# Redesigning a minibinder against a BppU N-terminal domain-containing protein

A lone tyrosine, flanked by lysines, sits in a strand at the site studied here on a bacterial BppU N-terminal domain-containing protein. That strand runs on into an acidic loop, and the site also takes in a second strand and the start of the chain. The binder was a 68-residue miniprotein.

Target sequence: MADIKNIRRGDTKKYKVHLRNEETGENIPANGTLTFTLKSDVDLADTEAELQASVTRNDDDINTPDGLLFLIVTAAETKIDIGSYFYDFQFVSDSGEVTTILPRDEDEDEGKVQILPEVTKTV

Starting binder: QLPKPFSEMSEEELRAYLRAEIEADPDFDPATDDYDIFHPLRLKDGQLVHAVIYFFQGGKVRLPRYRN

A model of the two together, with the target as the first chain:
């Protein structure tokens, strides 16, 4: 079973997401917003989340090519306290449909990721 | 074009196909990047999709510019 890798504090993380048609394998140009959230407590409001990063795709956006979503979590955004965090990736379509991509529904467990200590601290 | 639909592939076949596709992507750098392949999901409009998430830790991946 695949899950996201732990994040070293202060590292940049980059996620490339495809939504693919099951029959043809072609990317589906699904417009909407992908959000990655880390919270030390699942009950925190999003304004209190220790990390939240988003990317939006729409038909006119030259920054998100056909059927692809690129989400960047900056080095500054990953400079949070080391420890265990709850996470998810949530896609909200332009039509308002909400889908949690990760953690997977079949797992039924809370998604967790570790922020690991960095050794080099010059930035 | 797929050799057969994703839904007809075994997990092993699906991972092999997607691995080959990802490793051929000019954005992918095997020295610094990693990836995982995640389960199918259903959009509320009824379309069946696979979500495939590439984990890129650095390297030469060219990312789109954001507009704020």

All structures and binding outcomes below came from computation, and none was measured. Each round made substitutions in the working design, the best binder up to that point, and was judged against it. The starting binder could not be placed on the target with confidence.

Round 1. V52T + Y54I left predicted binding essentially unchanged. Both positions lay in the binder's third strand, where one substitution added a hydroxyl and the other traded an aromatic ring for a branched aliphatic side chain. Neither version docked convincingly, so there were no contacts to compare. The starting binder remained the working design.

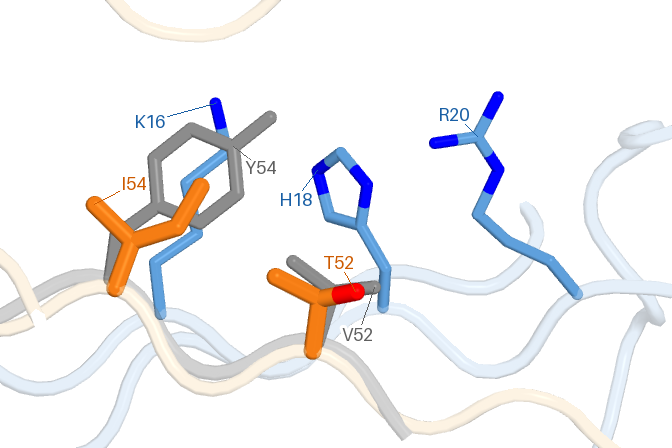
Binder substitutions V52T and Y54I near target K16, H18 and R20, with old side chains in gray, new ones in orange and target residues in blue. Each close-up shows one of several predicted models, with close polar atoms joined by dashes; the description keeps to bonds found in a majority of the models.

Round 2. With E23K + L48K + H50W, predicted binding was improved, and a defined complex emerged. In the binder's third strand, W50 made a backbone hydrogen bond to target R20 and lay against target E22, as did binder K48. Binder K23, in the first helix, made no lasting contact. A broad indole and a positive side chain plausibly suited the start of the acidic loop, although their separate effects were unknown. All three were carried forward.

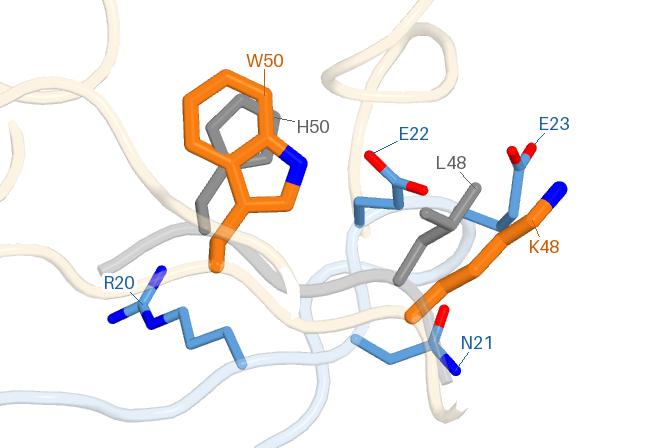
Binder substitutions H50W and L48K beside target R20, N21, E22 and E23.

Round 3. I22V was computed to be favorable and entered the working design. This helix position had no consistent contact with the target as either isoleucine or valine. Elsewhere, binder F6 gained a backbone hydrogen bond to target E23, while the salt bridge from binder D27 to target K16 and the packing of binder P64 on target F70 disappeared. Binder D45 also came close to the similarly charged target E97. The benefit was presumably indirect, perhaps a small change in how the binder packed internally.

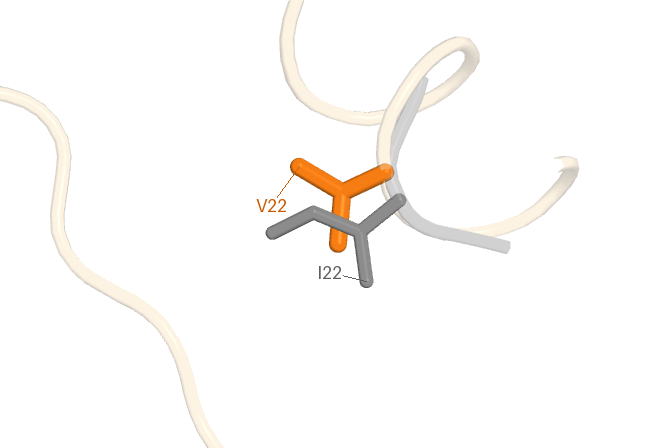
Binder substitution I22V, with no target residue near enough to be drawn.

Round 4. The calculation strongly disfavored A51V + Y54D + F55I, and the variant was discarded. It no longer had a reliable placement on the target. All three positions were in the binder's third strand: A51 had only grazed target H18 and L19, Y54 had paired its backbone with target K16 and rested against it, and F55 had packed against target I4, Y15 and L102. Aspartate is a poor strand former, and isoleucine covers less of a hydrophobic patch than phenylalanine. Either could have mattered, but the round did not separate them.

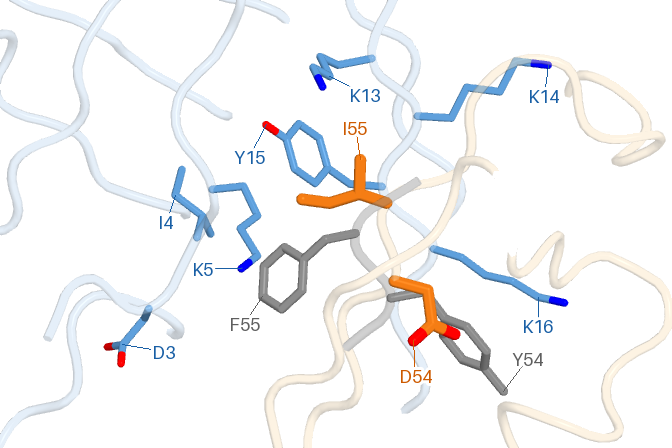
Binder substitutions F55I and Y54D, with target I4, Y15 and K16 among the residues drawn.

Round 5. H39Y + D45S was predicted to be helpful, and both loop substitutions were kept. Binder H39 had just brushed target E22, whereas the longer tyrosine formed a hydrogen bond to it. S45 made no stable contact, but it removed the negative charge that had sat near target E97. These changes seem to have outweighed the loss of a salt bridge from binder D34 to target K5 and of packing by binder F38 and I53 on target L102.

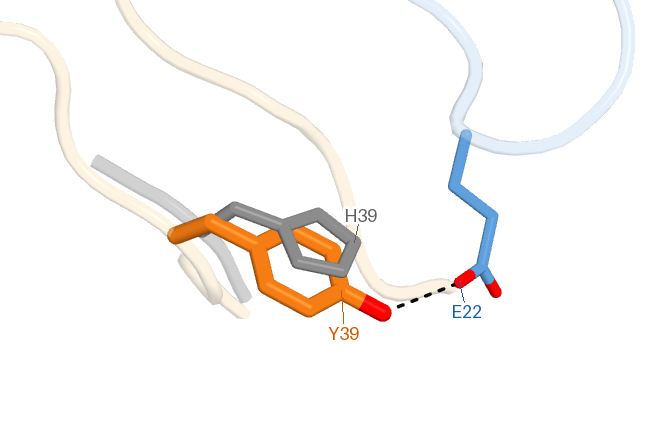
Binder substitution H39Y next to target E22, with the old binder laid onto the new pose.

Round 6. The variant F6M + Q47M + K48E was predicted to bind far worse and was not kept. No trustworthy complex remained. Binder F6, in a loop, had nestled among target R20, E22, E23, T24 and G25, with its backbone bonded to E23. In the third strand, binder Q47 had made only glancing contact with target N21 and I28, and binder K48 had lain against target E22. Replacing a flat ring with flexible methionine, or putting glutamate beside an acidic loop, could each have undone this end of the interface.

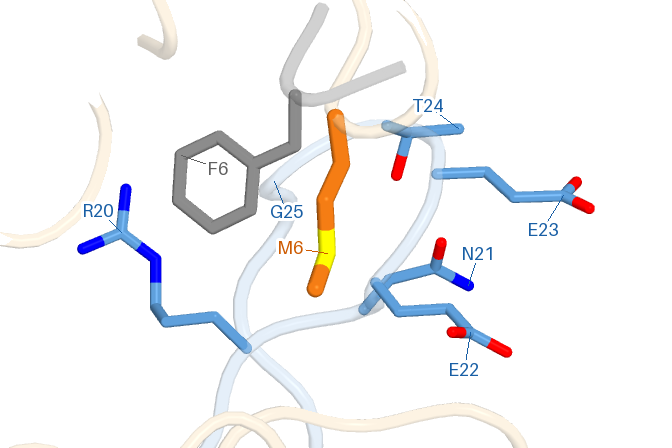
Binder substitution F6M by target residues R20 through G25, with the variant laid onto the earlier design's pose.

Round 7. Y54R alone sharply reduced predicted binding, so the working design kept its tyrosine. Binder Y54 had packed against target K16 and shared a backbone hydrogen bond with it, and with arginine the binder had no dependable pose. Arginine can make the same backbone bond, which points to the side chain as the cause. The contacts did not establish whether its shape, its charge or an effect on the binder's fold was responsible.

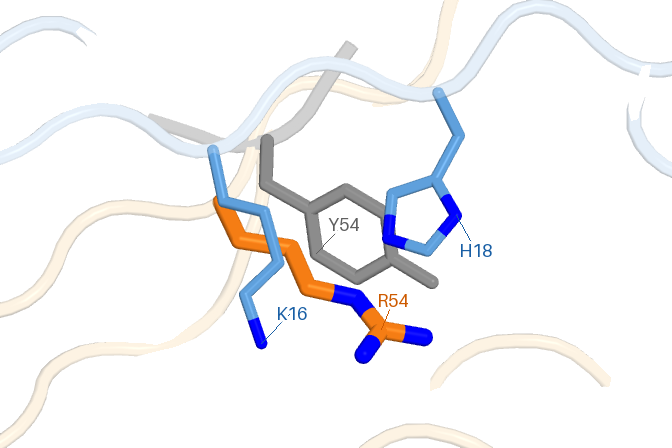
Binder substitution Y54R near target K16 and H18.

Round 8. Q57D + G58D was predicted to be harmless but brought no real gain, and it was not adopted. In the loop after the binder's third strand, Q57 had hydrogen-bonded to target K13, and D57 formed a salt bridge with that lysine instead. Position 58 stayed at the fringe, skimming target K14. Some packing was rearranged elsewhere. At an exposed edge, where water competes for charged groups, a salt bridge may have been worth no more than the hydrogen bonding it replaced.

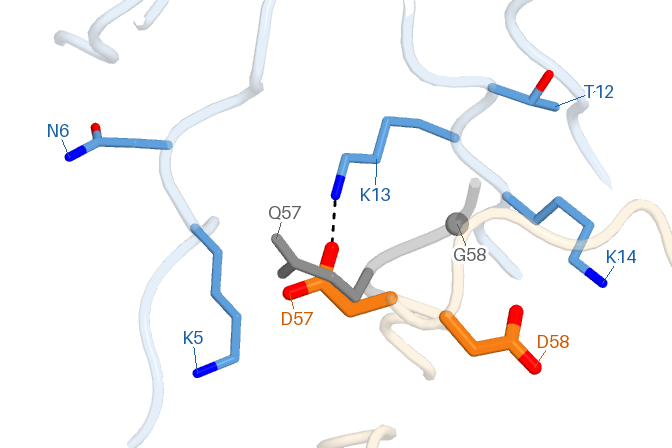
Binder substitutions Q57D and G58D, with target T12, K13 and K14 among the residues drawn.

Round 9. K44P + A51V was favored by the calculation and became part of the working design. In a binder loop, K44 had contacted target D94 and S95, with a backbone hydrogen bond to D94; proline rested on target E97 instead. V51 packed against target L19, which alanine had scarcely reached. Binder F38, L41 and W50 gained packing on target L102, I101 and R20, respectively, while binder I53 lost target I101. A stiffer loop and better hydrophobic filling were both plausible contributors. The result also suggested that A51V had not been the main problem in round 4.

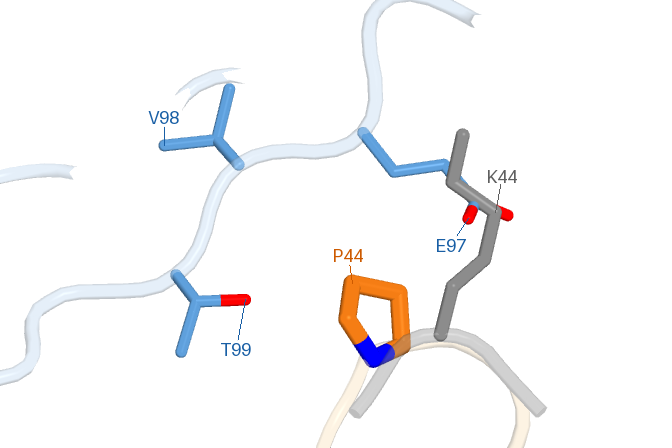
Binder substitution K44P by target E97, V98 and T99, with the old binder laid onto the new pose.

Round 10. Predicted binding was improved by T32V + Y54K + V61F, and all three were retained. Binder K54 preserved the backbone bond and packing with target K16, despite bringing like charges together. Binder D27 regained its salt bridge to K16, possibly offsetting that repulsion. In the binder's loops, V32 lost threonine's backbone hydrogen bond to target K5, and position 61 still had no regular target contact. Binder K48 and F56 lost packing on target E22 and F70, respectively. These contacts did not clearly explain the gain, but the tolerance of lysine here argued against blaming round 7 on positive charge alone.

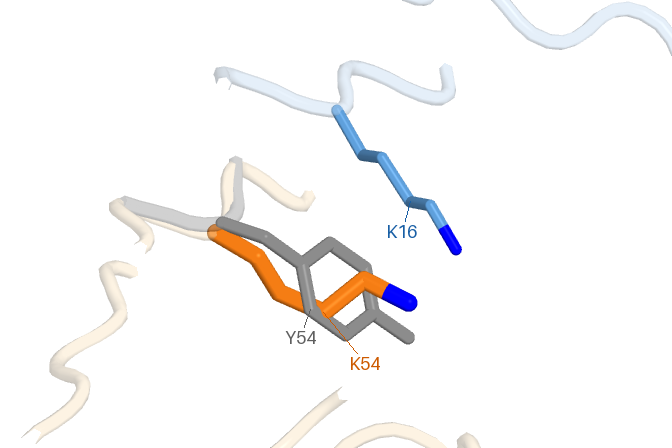
Binder substitution Y54K alongside target K16.

Round 11. L18M + F55L was computed to be highly unfavorable and was set aside. Binder L55 still packed against target I4 and Y15 but no longer reached target L102. In the helix, M18 lost leucine's faint contact with target R20. The binder's N-terminal loop also slipped, with the backbone bond of F6 moving from target E23 to E22. Together with round 4, this suggested that position 55 needed a full aromatic ring to span its patch, though it was never changed alone.

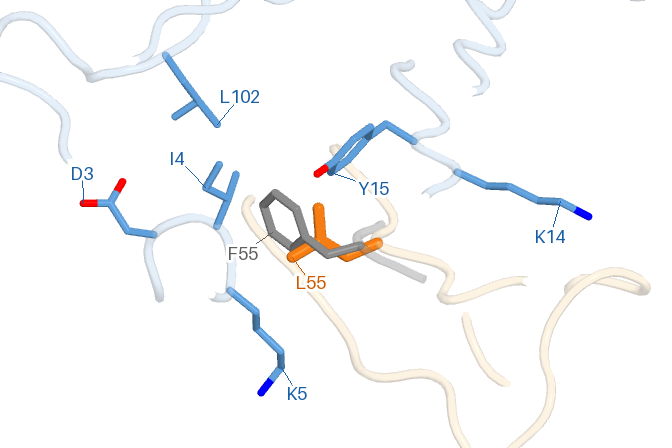
Binder substitution F55L, with target I4, Y15 and L102 among the residues drawn.

Round 12. For W50R + I53M, predicted binding was greatly reduced, and neither strand substitution was kept. Binder R50 held the backbone bond to target R20 and added a salt bridge to target E22, but it lost the indole's packing on R20. Binder M53 reached target F89 as well as V17 and L102. The whole pose shifted, however: binder Y39 moved onto target I101, L102 and R104, binder P5 and F6 left target T24, and binder F38 left I101. The new contacts apparently did not make up for the disturbed fit.

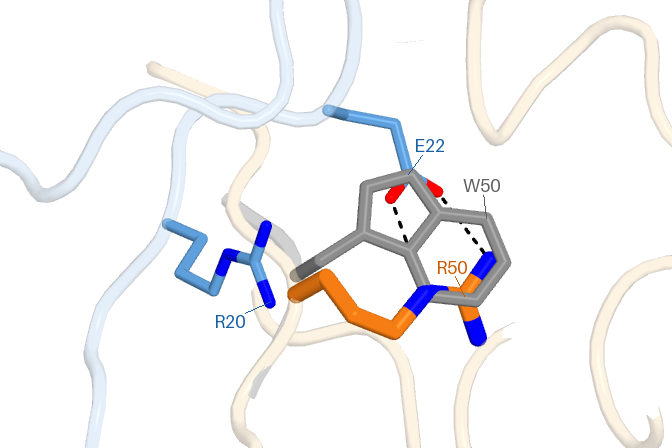
Binder substitution W50R beside target R20 and E22.

Round 13. L2N + Y39F was predicted to be very harmful, and the working design stood. At the binder's N-terminus, N2 stayed against target G25 and added hydrogen bonds to target R20 and the backbone of T24 and G25. Binder F39, lacking the hydroxyl that had bonded to target E22, packed against target I101, L102 and R104 instead. Binder P5 and F6 lost packing on target T24 and E22, respectively, while binder D25 and D27 gained contacts along the lysine-rich strand. The missing hydroxyl was a reasonable suspect, consistent with round 5, but the asparagine could not be excluded.

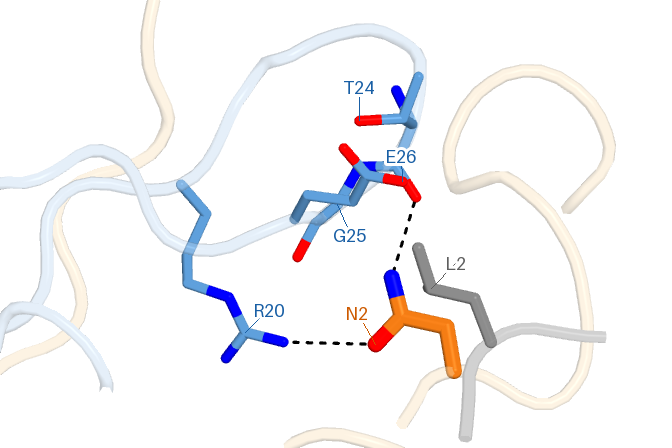
Binder substitution L2N near target R20, T24, G25 and E26.

Round 14. L2Q made no appreciable difference to predicted binding, so leucine stayed. Binder Q2 exchanged packing on target G25 for a hydrogen bond to the backbone of target T24. Binder Q57 gained a hydrogen bond to target K13, and binder P5 lost its packing on T24. Since an amide was tolerated at position 2, suspicion in round 13 leaned further toward Y39F, although glutamine and asparagine differ in reach.

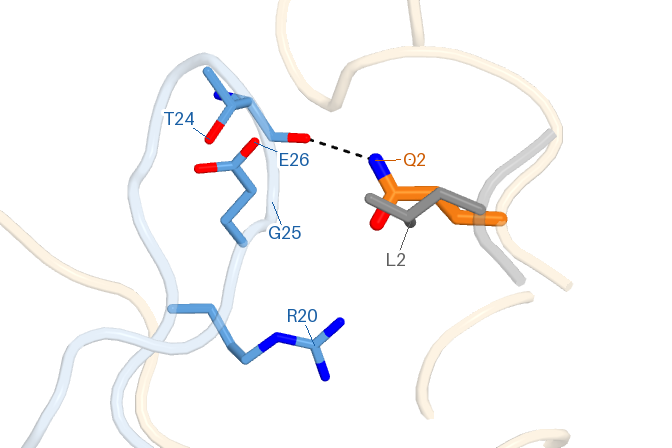
Binder substitution L2Q near target R20, T24, G25 and E26.

Round 15. With V52T + R67H, the binder was predicted to bind much worse, and the pair was dropped. Binder T52 kept valine's backbone bond to target H18, and position 67, in the C-terminal loop, had no persistent target contact in either form. Even so, the pose moved, and the binder's N-terminal loop slipped as in round 11, with P5 and F6 leaving target T24. Local contacts offered no explanation, so an indirect effect of either substitution was possible.

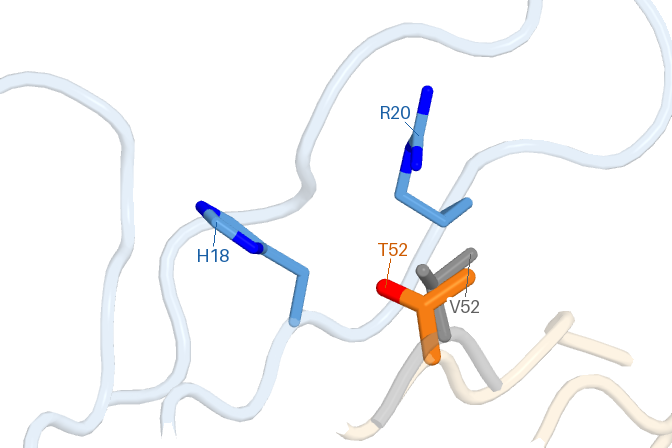
Binder substitution V52T by target H18 and R20.

Round 16. K48L + K54P was heavily disfavored by the calculation and was not carried forward. The binder could no longer be docked with confidence. Binder K48 had only lightly touched target E22, whereas binder K54 had been paired with target K16 through the backbone. Proline has no amide hydrogen to donate and distorts strands, making it the likelier cause, though the return to leucine at 48 may also have contributed.

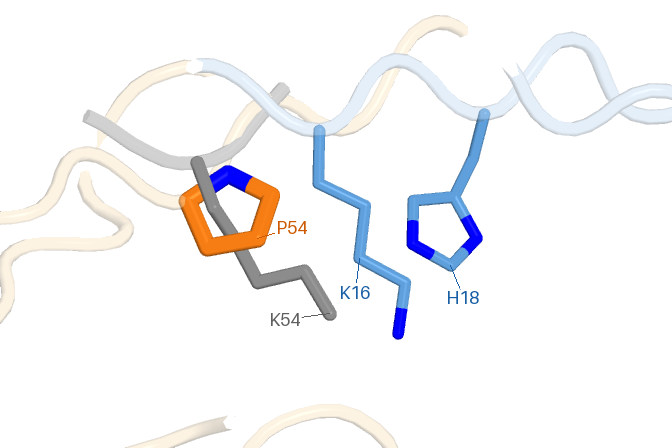
Binder substitution K54P near target K16 and H18.

The best design overall was the working design from round 10. It carried I22V + E23K + T32V + H39Y + K44P + D45S + L48K + H50W + A51V + Y54K + V61F, had a confidently modelled interface, and was predicted to bind far better than the starting binder.

Final binder: QLPKPFSEMSEEELRAYLRAEVKADPDFDPAVDDYDIFYPLRLPSGQKVWVVIKFFQGGKFRLPRYRN

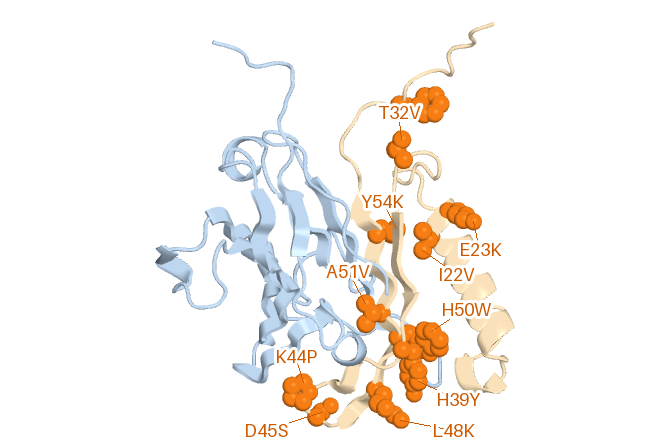
The whole final complex, with the target in pale blue, the binder in pale orange and side chains that differ from the start as orange spheres.

The predictions favor a binder that lays a strand along the target's own, with binder positions 50, 52, 54 and 56 making backbone hydrogen bonds to target R20, H18, K16 and K14. Between these, they favor hydrophobic side chains: valine at 51 against target L19, isoleucine at 53 against V17 and L102, and phenylalanine at 55 spanning I4, Y15 and L102. Binder F38 and L41 extend that cover over target I101. At the target's acidic loop, the preferred designs had aromatics at binder positions 6, 39 and 50, including a tyrosine hydroxyl for target E22. They also placed binder acids near the target's basic residues, E21 by R20 and D25 and D27 by K16, and had a neutral residue at binder position 45, in the loop next to target E97.

The predictions argue against arginine at binder position 54, the only substitution shown to be harmful on its own. Less directly, they argue against proline or aspartate there, glutamate at 48, and loss of the aromatic rings at 6, 50 and 55 or the hydroxyl at 39. Extra polar contacts at the rim brought no computed gain, and every variant that displaced binder F6 from target T24 was predicted to bind far worse.